Side-chain substitutions in a nanobody against bacterial pyridoxal phosphate homeostasis protein

Target protein: MPSDYVDNYRKVLERIAIACQKSGRRPDEITIIGVTKGHSTEVLSKARALGLTDLGENRVQEANNKYKLKNDFFADNPLRLHMIGHLQSNKVKQAVQLFDTIDSIDSIETARLVNSRSRELGKTIRCLIQVNTSGEVQKSGVSPESTVDFVGQLLGLENINFCGLMTIGRLDGTESHIRACFSRLRELSTEVSKQLKIQTFDVLSMGMSDDFDIAIEEGATEVRLGTAIWGPREQ

Starting nanobody: QVQLQESGGGLVQPGGSLRLSCAASGFSFSRNPMRWYRQAPGEEREFVAFIRDNGGDINYADSVKGRFTISRDNGKNTLYLQMNSLKPEDTAVYFCVAQILILGESWGQGTQVTVSS

Modelled complex:
């Protein structure tokens, strides 16, 4: 029987409940970010029907085209729009105007530009630091070993609220390799908070359609779900 | 079990002020957005204000913008609504509402606000 997005979402909620039960967590600790990359603007109606409060996009231009009416559409249930893909420096001005949070910071230069553009708008923007927990040097994100120092260099930025860490982890590994990536991010978050004395640095954005159960068991607070909600795309 | 208890309602003259409180328990208050709704007699429930978990993403209905201020104290698990420059059309039962993953919407019992000369 073909699934629609309502059925898929119900199954996501069931898997979240199971993962929370296994790990002694409550489902209300988890935020679902609906990833809308590659979907038309009709996805906004589906997101509203599901009651999603968080959506994510990988590219500034695609998001700008898709979300031009978001304020009208979500006026009584405001949407938090996440930049979850690599942010190019020439797109930062547009990104700060459009997005409520940038979950992919992995460069001091980009962070400083985000801070500067946010100041120009009279805004404080939420950010996460992206960490490469995969061990693959060509992947995005700061190295685990540099993460404390990286965050420390950014603490003086007054127009950014750094709330935690994000990782993609390993896309092609055993369950134990995938789990190790997520547990590494949790351990780093604790280390950053302790060493830099940051009181509210507890966001862990990790886990996607194929591994969010594992991520939740390892402490995820935000999961980024596209296919698990919207289904495979017909291309 | 989710519990939401509003307080602070009452009778006030036009132009007056009231501060509503909502004590919350039974869920992760600091991780969940909170809302105020109101319902006048014979009318549907109407959105009033929204505040996200971090206290920074706030939105108001046009009818209350500039007069009402939503806030939260995550240390005390309490949601607030400061209502200034009250008008007779603000007369309603005011509800504290939480949207909680899996559990859905949870509503308080409401507190009556009456603006009358």
């Amino acid at each position: 029987m073909p699934s629609d997005y309502v059925d898929n979402y119900r199954k996501v909620l069931e898997r979240i409940a199971i993962a929370c039960q296994k790990s002694g967590r409550r489902p209300d600790e988890i935020t679902i970010i609906g990833v809308t990359k590659g979907h038309s603007t009709e996805v906004l109606s589906k997101a509203r029907a599901l009651g999603l409060t968080d959506l994510g996009e990988n590219r500034v231009q695609e998001a700008n085209n898709k979300y031009k009416l978001k304020n009208d559409f979500f006026a009584d249930n405001p949407l938090r729009l996440h930049m979850i893909g690599h942010l190019q420096s020439n797109k930062v001005k547009q990104a700060v105007q459009l997005f409520d949070t940038i979950d992919s910071i992995d460069s001091i230069e980009t962070a400083r530009l985000v801070n500067s553009r946010s100041r120009e708008l009279g805004k404080t923007i939420r950010c996460l630091i992206q960490v490469n927990t995969s061990g693959e040097v060509q992947k995005s994100g700061v190295s685990p070993e540099s993460t404390v120092d990286f965050v420390g260099q950014l603490l003086g930025l007054e127009n950014i609220n750094f709330c935690g860490l994000m990782t993609i982890g390993r896309l092609d590994g055993t369950e134990s390799h995938i789990r190790a990536c997520f547990s590494r991010l949790r351990e780093l978050s604790t280390e950053v908070s302790k060493q830099l004395k940051i009181q509210t640095f507890d966001v862990l954005s990790m886990g996607m359609s194929d591994d969010f159960d594992i991520a939740i068991e390892e402490g995820a607070t935000e999961v980024r779900l596209g296919t698990a909600i919207w289904g495979p795309r017909e291309q | 079990q989710v519990q939401l208890q509003e307080s602070g309602g009452g009778l006030v003259q036009p132009g007056g002020s009231l501060r509503l409180s909502c004590a919350a328990s039974g869920f992760s208050f600091s991780r969940n957005p909170m809302r105020w709704y109101r319902q006048a007699p014979g009318e549907e429930r109407e959105f009033v204000a929204f505040i996200r978990d971090n206290g920074g993403d706030i939105n108001y209905a046009d009818s209350v913008k500039g007069r009402f201020t939503i806030s939260r104290d995550n240390g005390k698990n309490t949601l607030y609504l400061q209502m200034n420059s009250l008008k007779p059309e603000d007369t309603a039962v005011y509800f504290c509402v939480a949207q909680i993953l899996i559990l859905g919407e949870s509503w308080g019992q409401g507190t009556q606000v009456t603006v009358s000369s």

The site combined a hydrophobic patch around target Leu13, Ile16 and Pro27, the acidic pair Asp28 and Glu29, and a stretch from Ala75 to Arg80. In the starting design, the binder's CDR3 covered the patch, CDR1 met the acidic pair, and CDR2 and nearby framework lay along the remaining stretch. Residues are numbered sequentially along each chain, not by an antibody scheme. All structures and binding effects here were computed, and none was measured.

The first variant put valine in place of Phe27 and leucine in place of Ser28, both in the binder's CDR1. Phe27 had only grazed target Arg26 and Asp28, while Ser28 had hydrogen-bonded to both. The modelled interaction got weaker, and no reliable pose emerged. Leucine lacks serine's hydroxyl, which may have mattered, but either substitution could have been responsible.

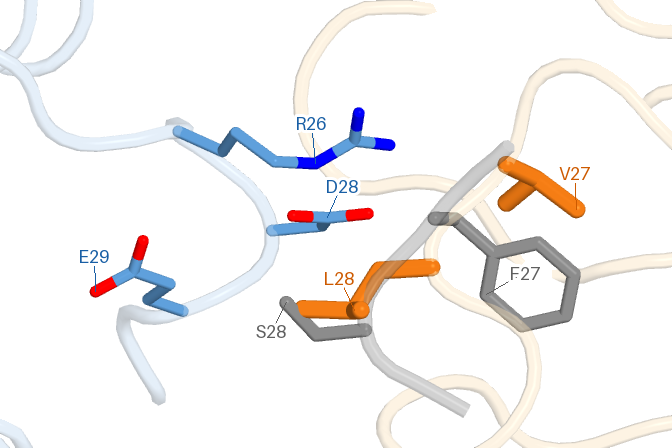
Valine at binder position 27 and leucine at 28 near target Arg26, Asp28 and Glu29, with old side chains gray, new ones orange and target residues blue. These views use one predicted model apiece and draw its polar contacts as dashes; some don't hold up in repeat predictions, and the text doesn't count them.

Threonine in place of the same hydrogen-bonding Ser28 came with leucine in place of CDR3's Ile102, which had rested on target Leu13, Ala17 and Pro27. The modelled interaction got stronger, making this the running best. Thr28 gave up target Arg26 but kept the bonds to Asp28 and leaned on Glu29, while Leu102 retained isoleucine's partners. Binder Tyr37 gained a hydrogen bond to target Asp76, although binder Leu101 lost some packing. Both substitutions preserved the original chemistry and may have refined the fit, but neither could be credited alone.

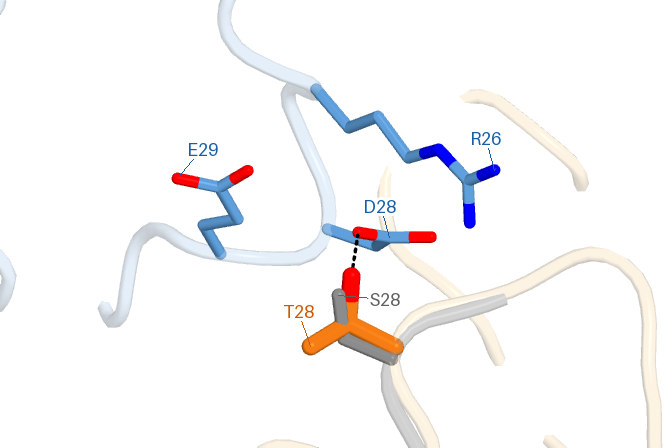
Threonine at binder position 28, with target Arg26, Asp28 and Glu29.

Next came arginine in place of CDR2's Asp53, which had formed a salt bridge with target Arg80, and methionine in place of binder Leu102 on the hydrophobic patch. The modelled interaction became much weaker, with no dependable pose. Facing Arg80 with another positive charge was a likely cause, though methionine may have contributed.

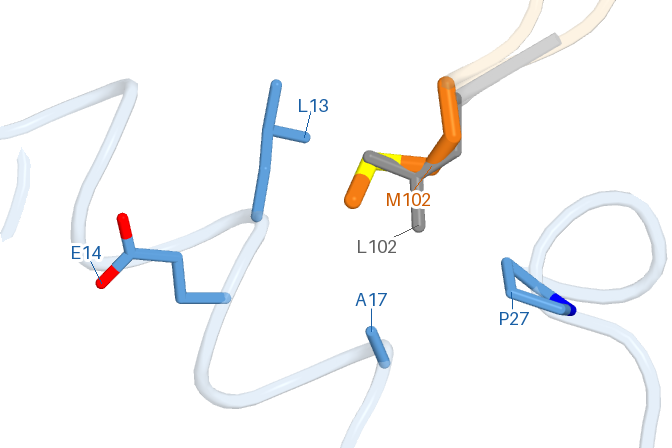
Methionine at binder position 102, with the variant laid onto the earlier design's pose beside target Leu13, Glu14, Ala17 and Pro27.

Another variant had alanine in place of both Thr28 and Pro33 in CDR1. Thr28 had bonded to target Asp28 and touched Glu29, whereas Pro33 had no lasting contact. The modelled interaction stayed about the same, so the running best stood. Ala28 kept the backbone hydrogen bond and lay against both acidic residues, suggesting that the hydroxyl was dispensable in this combination. Binder Arg52 also shifted, losing its salt bridge to target Asp54.

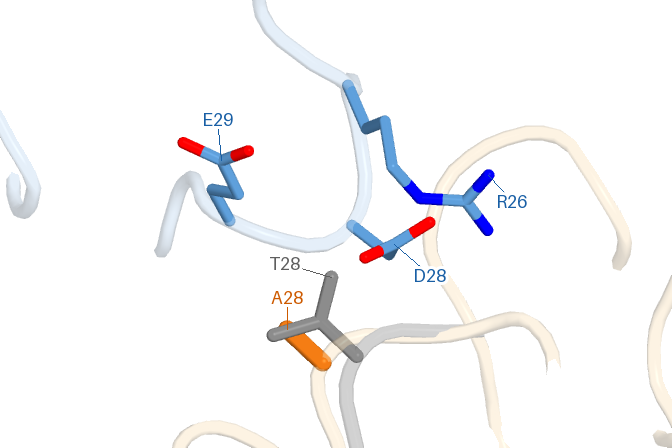
Alanine at binder position 28, with target Arg26, Asp28 and Glu29.

Aspartate in place of binder Thr28, the neighbour of target Asp28 and Glu29, was then tried alone. It left the modelled interaction much weaker and the pose uncertain. A carboxylate beside these acidic side chains was probably repelled.

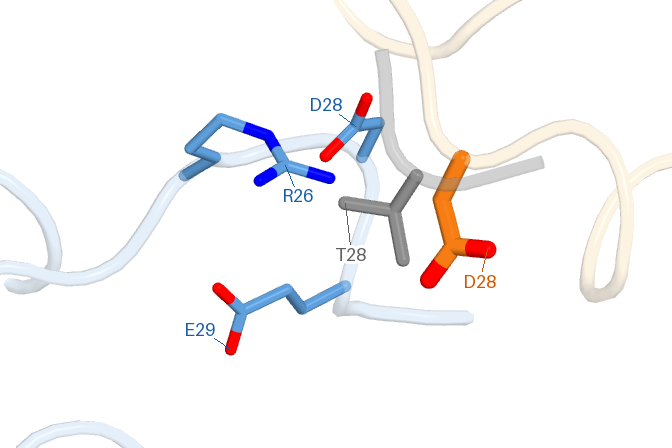
Aspartate at binder position 28, with target Arg26, Asp28 and Glu29.

In CDR2, tryptophan went in place of Gly56, which had made no persistent contact with the target. The modelled interaction got stronger, and this variant became the running best. Trp56 packed against target Thr124, Ile125 and Asn161, and binder Asp57 no longer sat near the like charge of target Asp100. The large ring probably helped by covering surface that glycine could not reach.

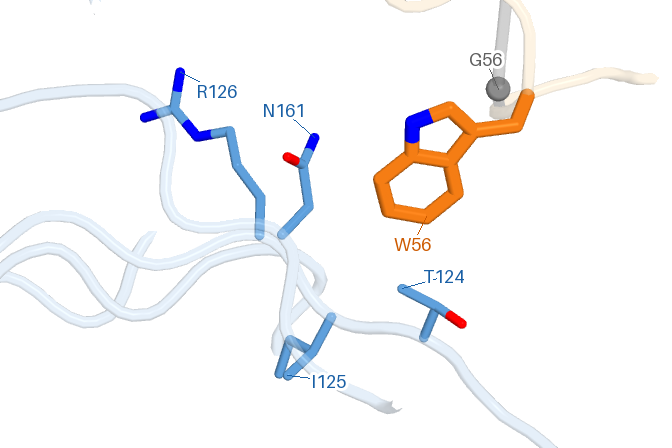
Tryptophan at binder position 56, with target Thr124, Ile125, Arg126 and Asn161.

Phenylalanine in place of that Trp56 was paired with alanine in place of binder Thr28, removing both the indole at the new patch and the hydroxyl bonded to target Asp28. The result was a weaker modelled interaction. Ala28 behaved as before, but Phe56 only brushed target Asn161, and binder Asp57 was again close to target Asp100. Since alanine had been tolerated in another pairing, the smaller ring was the likelier cause.

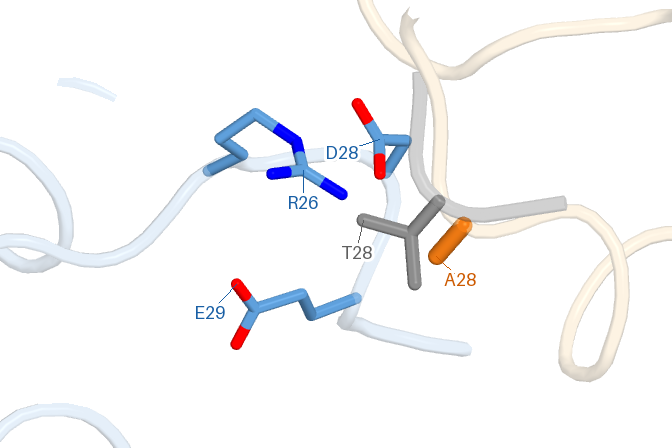
Alanine at binder position 28 in this variant, with target Arg26, Asp28 and Glu29.

The following variant had lysine in place of CDR2's Asn54, which had scarcely reached target Arg80. With it the modelled interaction got stronger, giving a new running best. Lys54 lay against target Cys163 and formed a salt bridge with Asp202. Binder Trp56 traded target Thr124 for Cys163, and binder Asp57 paired with target Arg80. Lysine's length and charge seemed to suit an acidic partner beyond asparagine's reach.

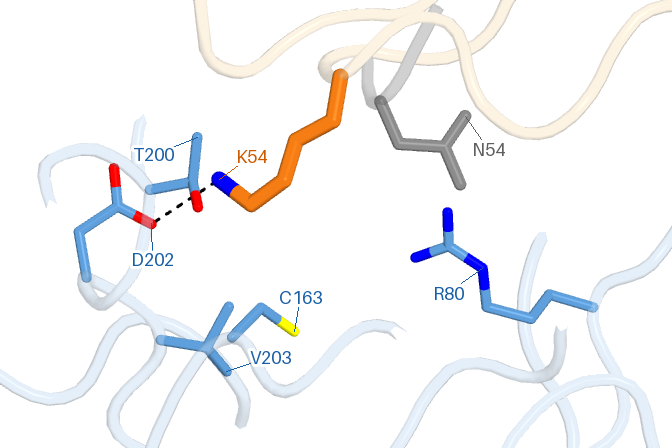
Lysine at binder position 54, with target Arg80, Cys163, Thr200, Asp202 and Val203.

Glutamate in place of binder Asp57, now paired with target Arg80, accompanied leucine in place of CDR3's Ile100, which had touched target Asp28. The modelled interaction strengthened, and both substitutions joined the running best. Each new residue kept its predecessor's contact. Binder Leu101 regained target Ile16 and Pro27, while binder Arg31 exchanged its salt bridge to target Asp202 for a hydrogen bond to the backbone of Glu29. Better seating of CDR3 may have explained the gain, but the substitutions were not separated.

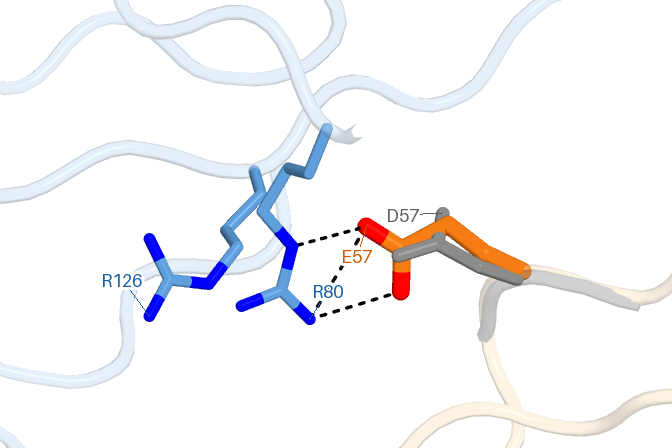
Glutamate at binder position 57, with target Arg80 and Arg126.

Methionine in place of binder Phe27, at the fringe of target Arg26 and Asp28, was combined with glycine in place of binder Asp53, a partner of target Arg80. Here the modelled interaction got much weaker. Met27 remained peripheral, and Gly53 held no contact. The lost salt bridge was a plausible reason, though an effect of methionine could not be excluded.

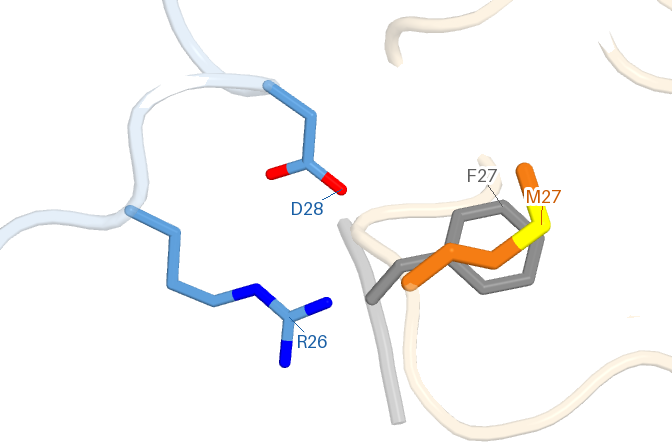
Methionine at binder position 27, with target Arg26 and Asp28.

In CDR3, phenylalanine went in place of Leu101, which had nestled among target Leu13, Ile16, Pro27 and Ile32. The modelled interaction weakened. Phe101 touched target Asp28 instead of Ile32, while binder Leu100 lost target Asp28 and binder Leu102 lost target Ala17. The rigid ring apparently fitted the patch less well and displaced its neighbours.

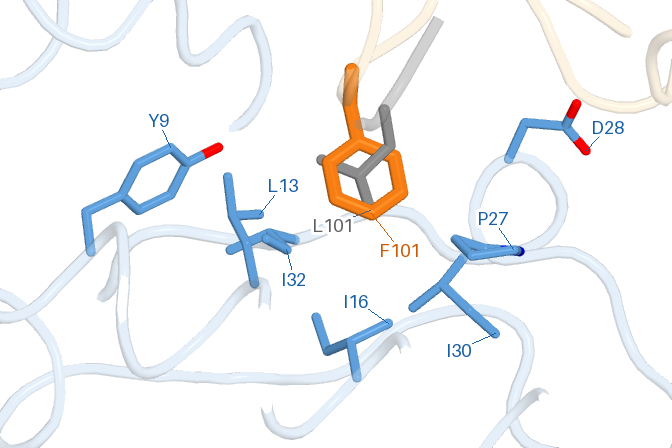
Phenylalanine at binder position 101, with target Tyr9, Leu13, Ile16, Pro27, Asp28, Ile30 and Ile32.

Threonine was tried in place of CDR1's Arg31, which had bonded to the backbone of target Glu29 and lain against Glu29 and Thr221. A much weaker modelled interaction followed. Thr31 reached only the backbone of target Asp28. Farther away, binder Arg35 and Tyr37 lost hydrogen bonds to target Asp76, and binder Arg52 lost its bond to target Pro78. Arginine's reach and charge on this acidic surface may have steadied the whole pose.

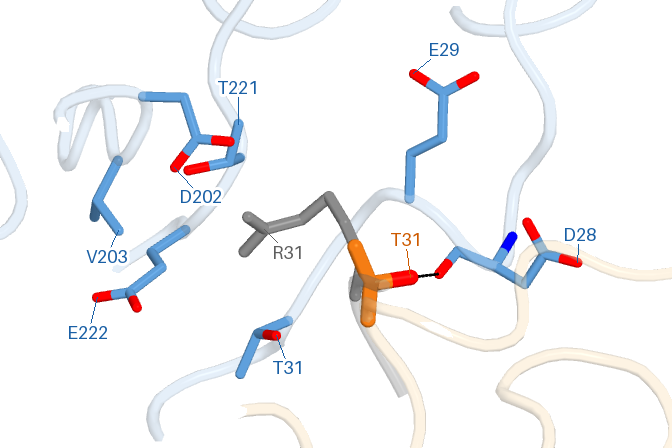
Threonine at binder position 31, with target Asp28, Glu29, Thr31, Asp202, Val203, Thr221 and Glu222.

One variant carried phenylalanine in place of binder Glu57, which had paired with target Arg80, and glutamate in place of binder Leu100, which had rested on target Asp28. The modelled interaction got much weaker, and the binder could not be placed with confidence. Removing a salt bridge and setting an acid beside Asp28 could each have done harm.

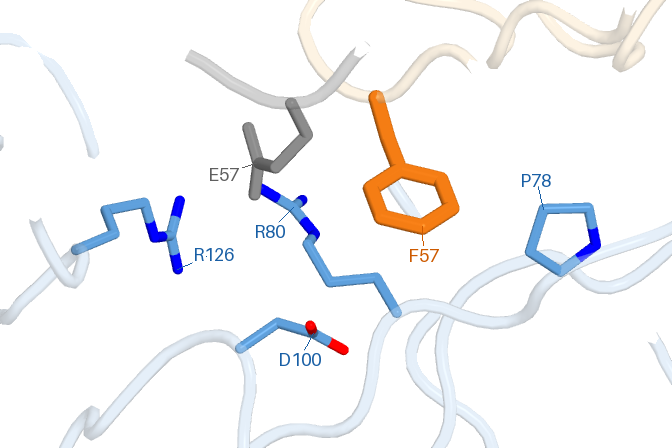
Phenylalanine at binder position 57, with target Pro78, Arg80, Asp100 and Arg126.

Tryptophan in place of binder Phe27 changed only a residue that skimmed target Arg26 and Asp28. The modelled interaction became much weaker. Trp27 was just as marginal, and binder Arg52 lost its hydrogen bond to the backbone of target Pro78. These contacts did not explain so large a loss. Phe27 may have supported the shape of CDR1, which would also fit the earlier variants at this position.

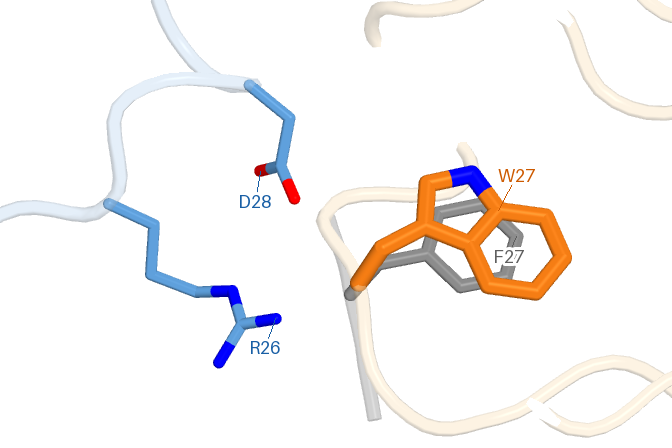
Tryptophan at binder position 27, with target Arg26 and Asp28.

Arginine went in place of CDR1's Asn32, which had hydrogen-bonded to the backbone of target Asp28. The modelled interaction was essentially unchanged, and the substitution was not kept. Arg32 retained that bond and added one to the backbone of target Ile30, while binder Arg31 recovered target Asp202. However, binder Thr28, Arg31 and Arg35 lost hydrogen bonds, so gains and losses seemed to cancel.

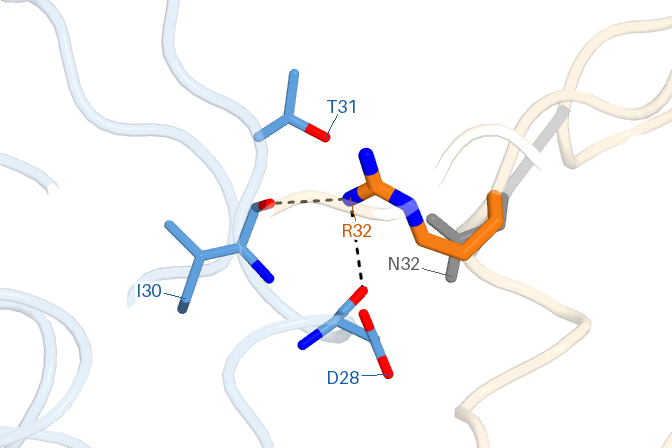
Arginine at binder position 32, with target Asp28, Ile30 and Thr31.

The best design overall carried Thr28, Lys54, Trp56, Glu57, Leu100 and Leu102. Its modelled interaction was much stronger than that of the starting nanobody, and its interface was predicted with confidence.

Final nanobody: QVQLQESGGGLVQPGGSLRLSCAASGFTFSRNPMRWYRQAPGEEREFVAFIRDKGWEINYADSVKGRFTISRDNGKNTLYLQMNSLKPEDTAVYFCVAQLLLLGESWGQGTQVTVSS

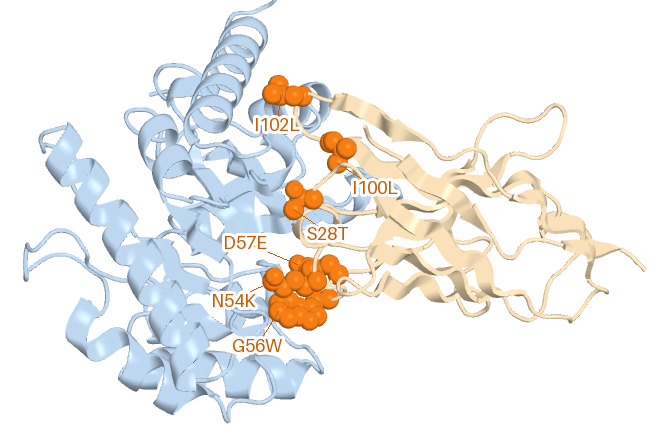
The whole final complex, with the target pale blue, the binder pale orange and the side chains that differ from the start as orange spheres.

The predictions favored leucines at binder positions 100 to 102, with the first against target Asp28 and the others on the hydrophobic patch. In CDR1 they favored keeping Phe27 and Arg31, with a small uncharged residue at 28. In CDR2 they favored lysine at 54 for target Asp202, tryptophan at 56 over target Asn161 and Cys163, and acids at 53 and 57 for target Arg80, although those acids were only tested alongside other changes. Binder Arg35, Tyr37, Phe47, Phe50, Arg52 and Asn59 held the stretch from target Ala75 to Arg80 but were never varied. The changes to avoid, by these predictions, were an acid at binder position 28 and probably at 100, phenylalanine at 101, threonine at 31, replacement of Phe27, and probably the loss of either acid facing target Arg80.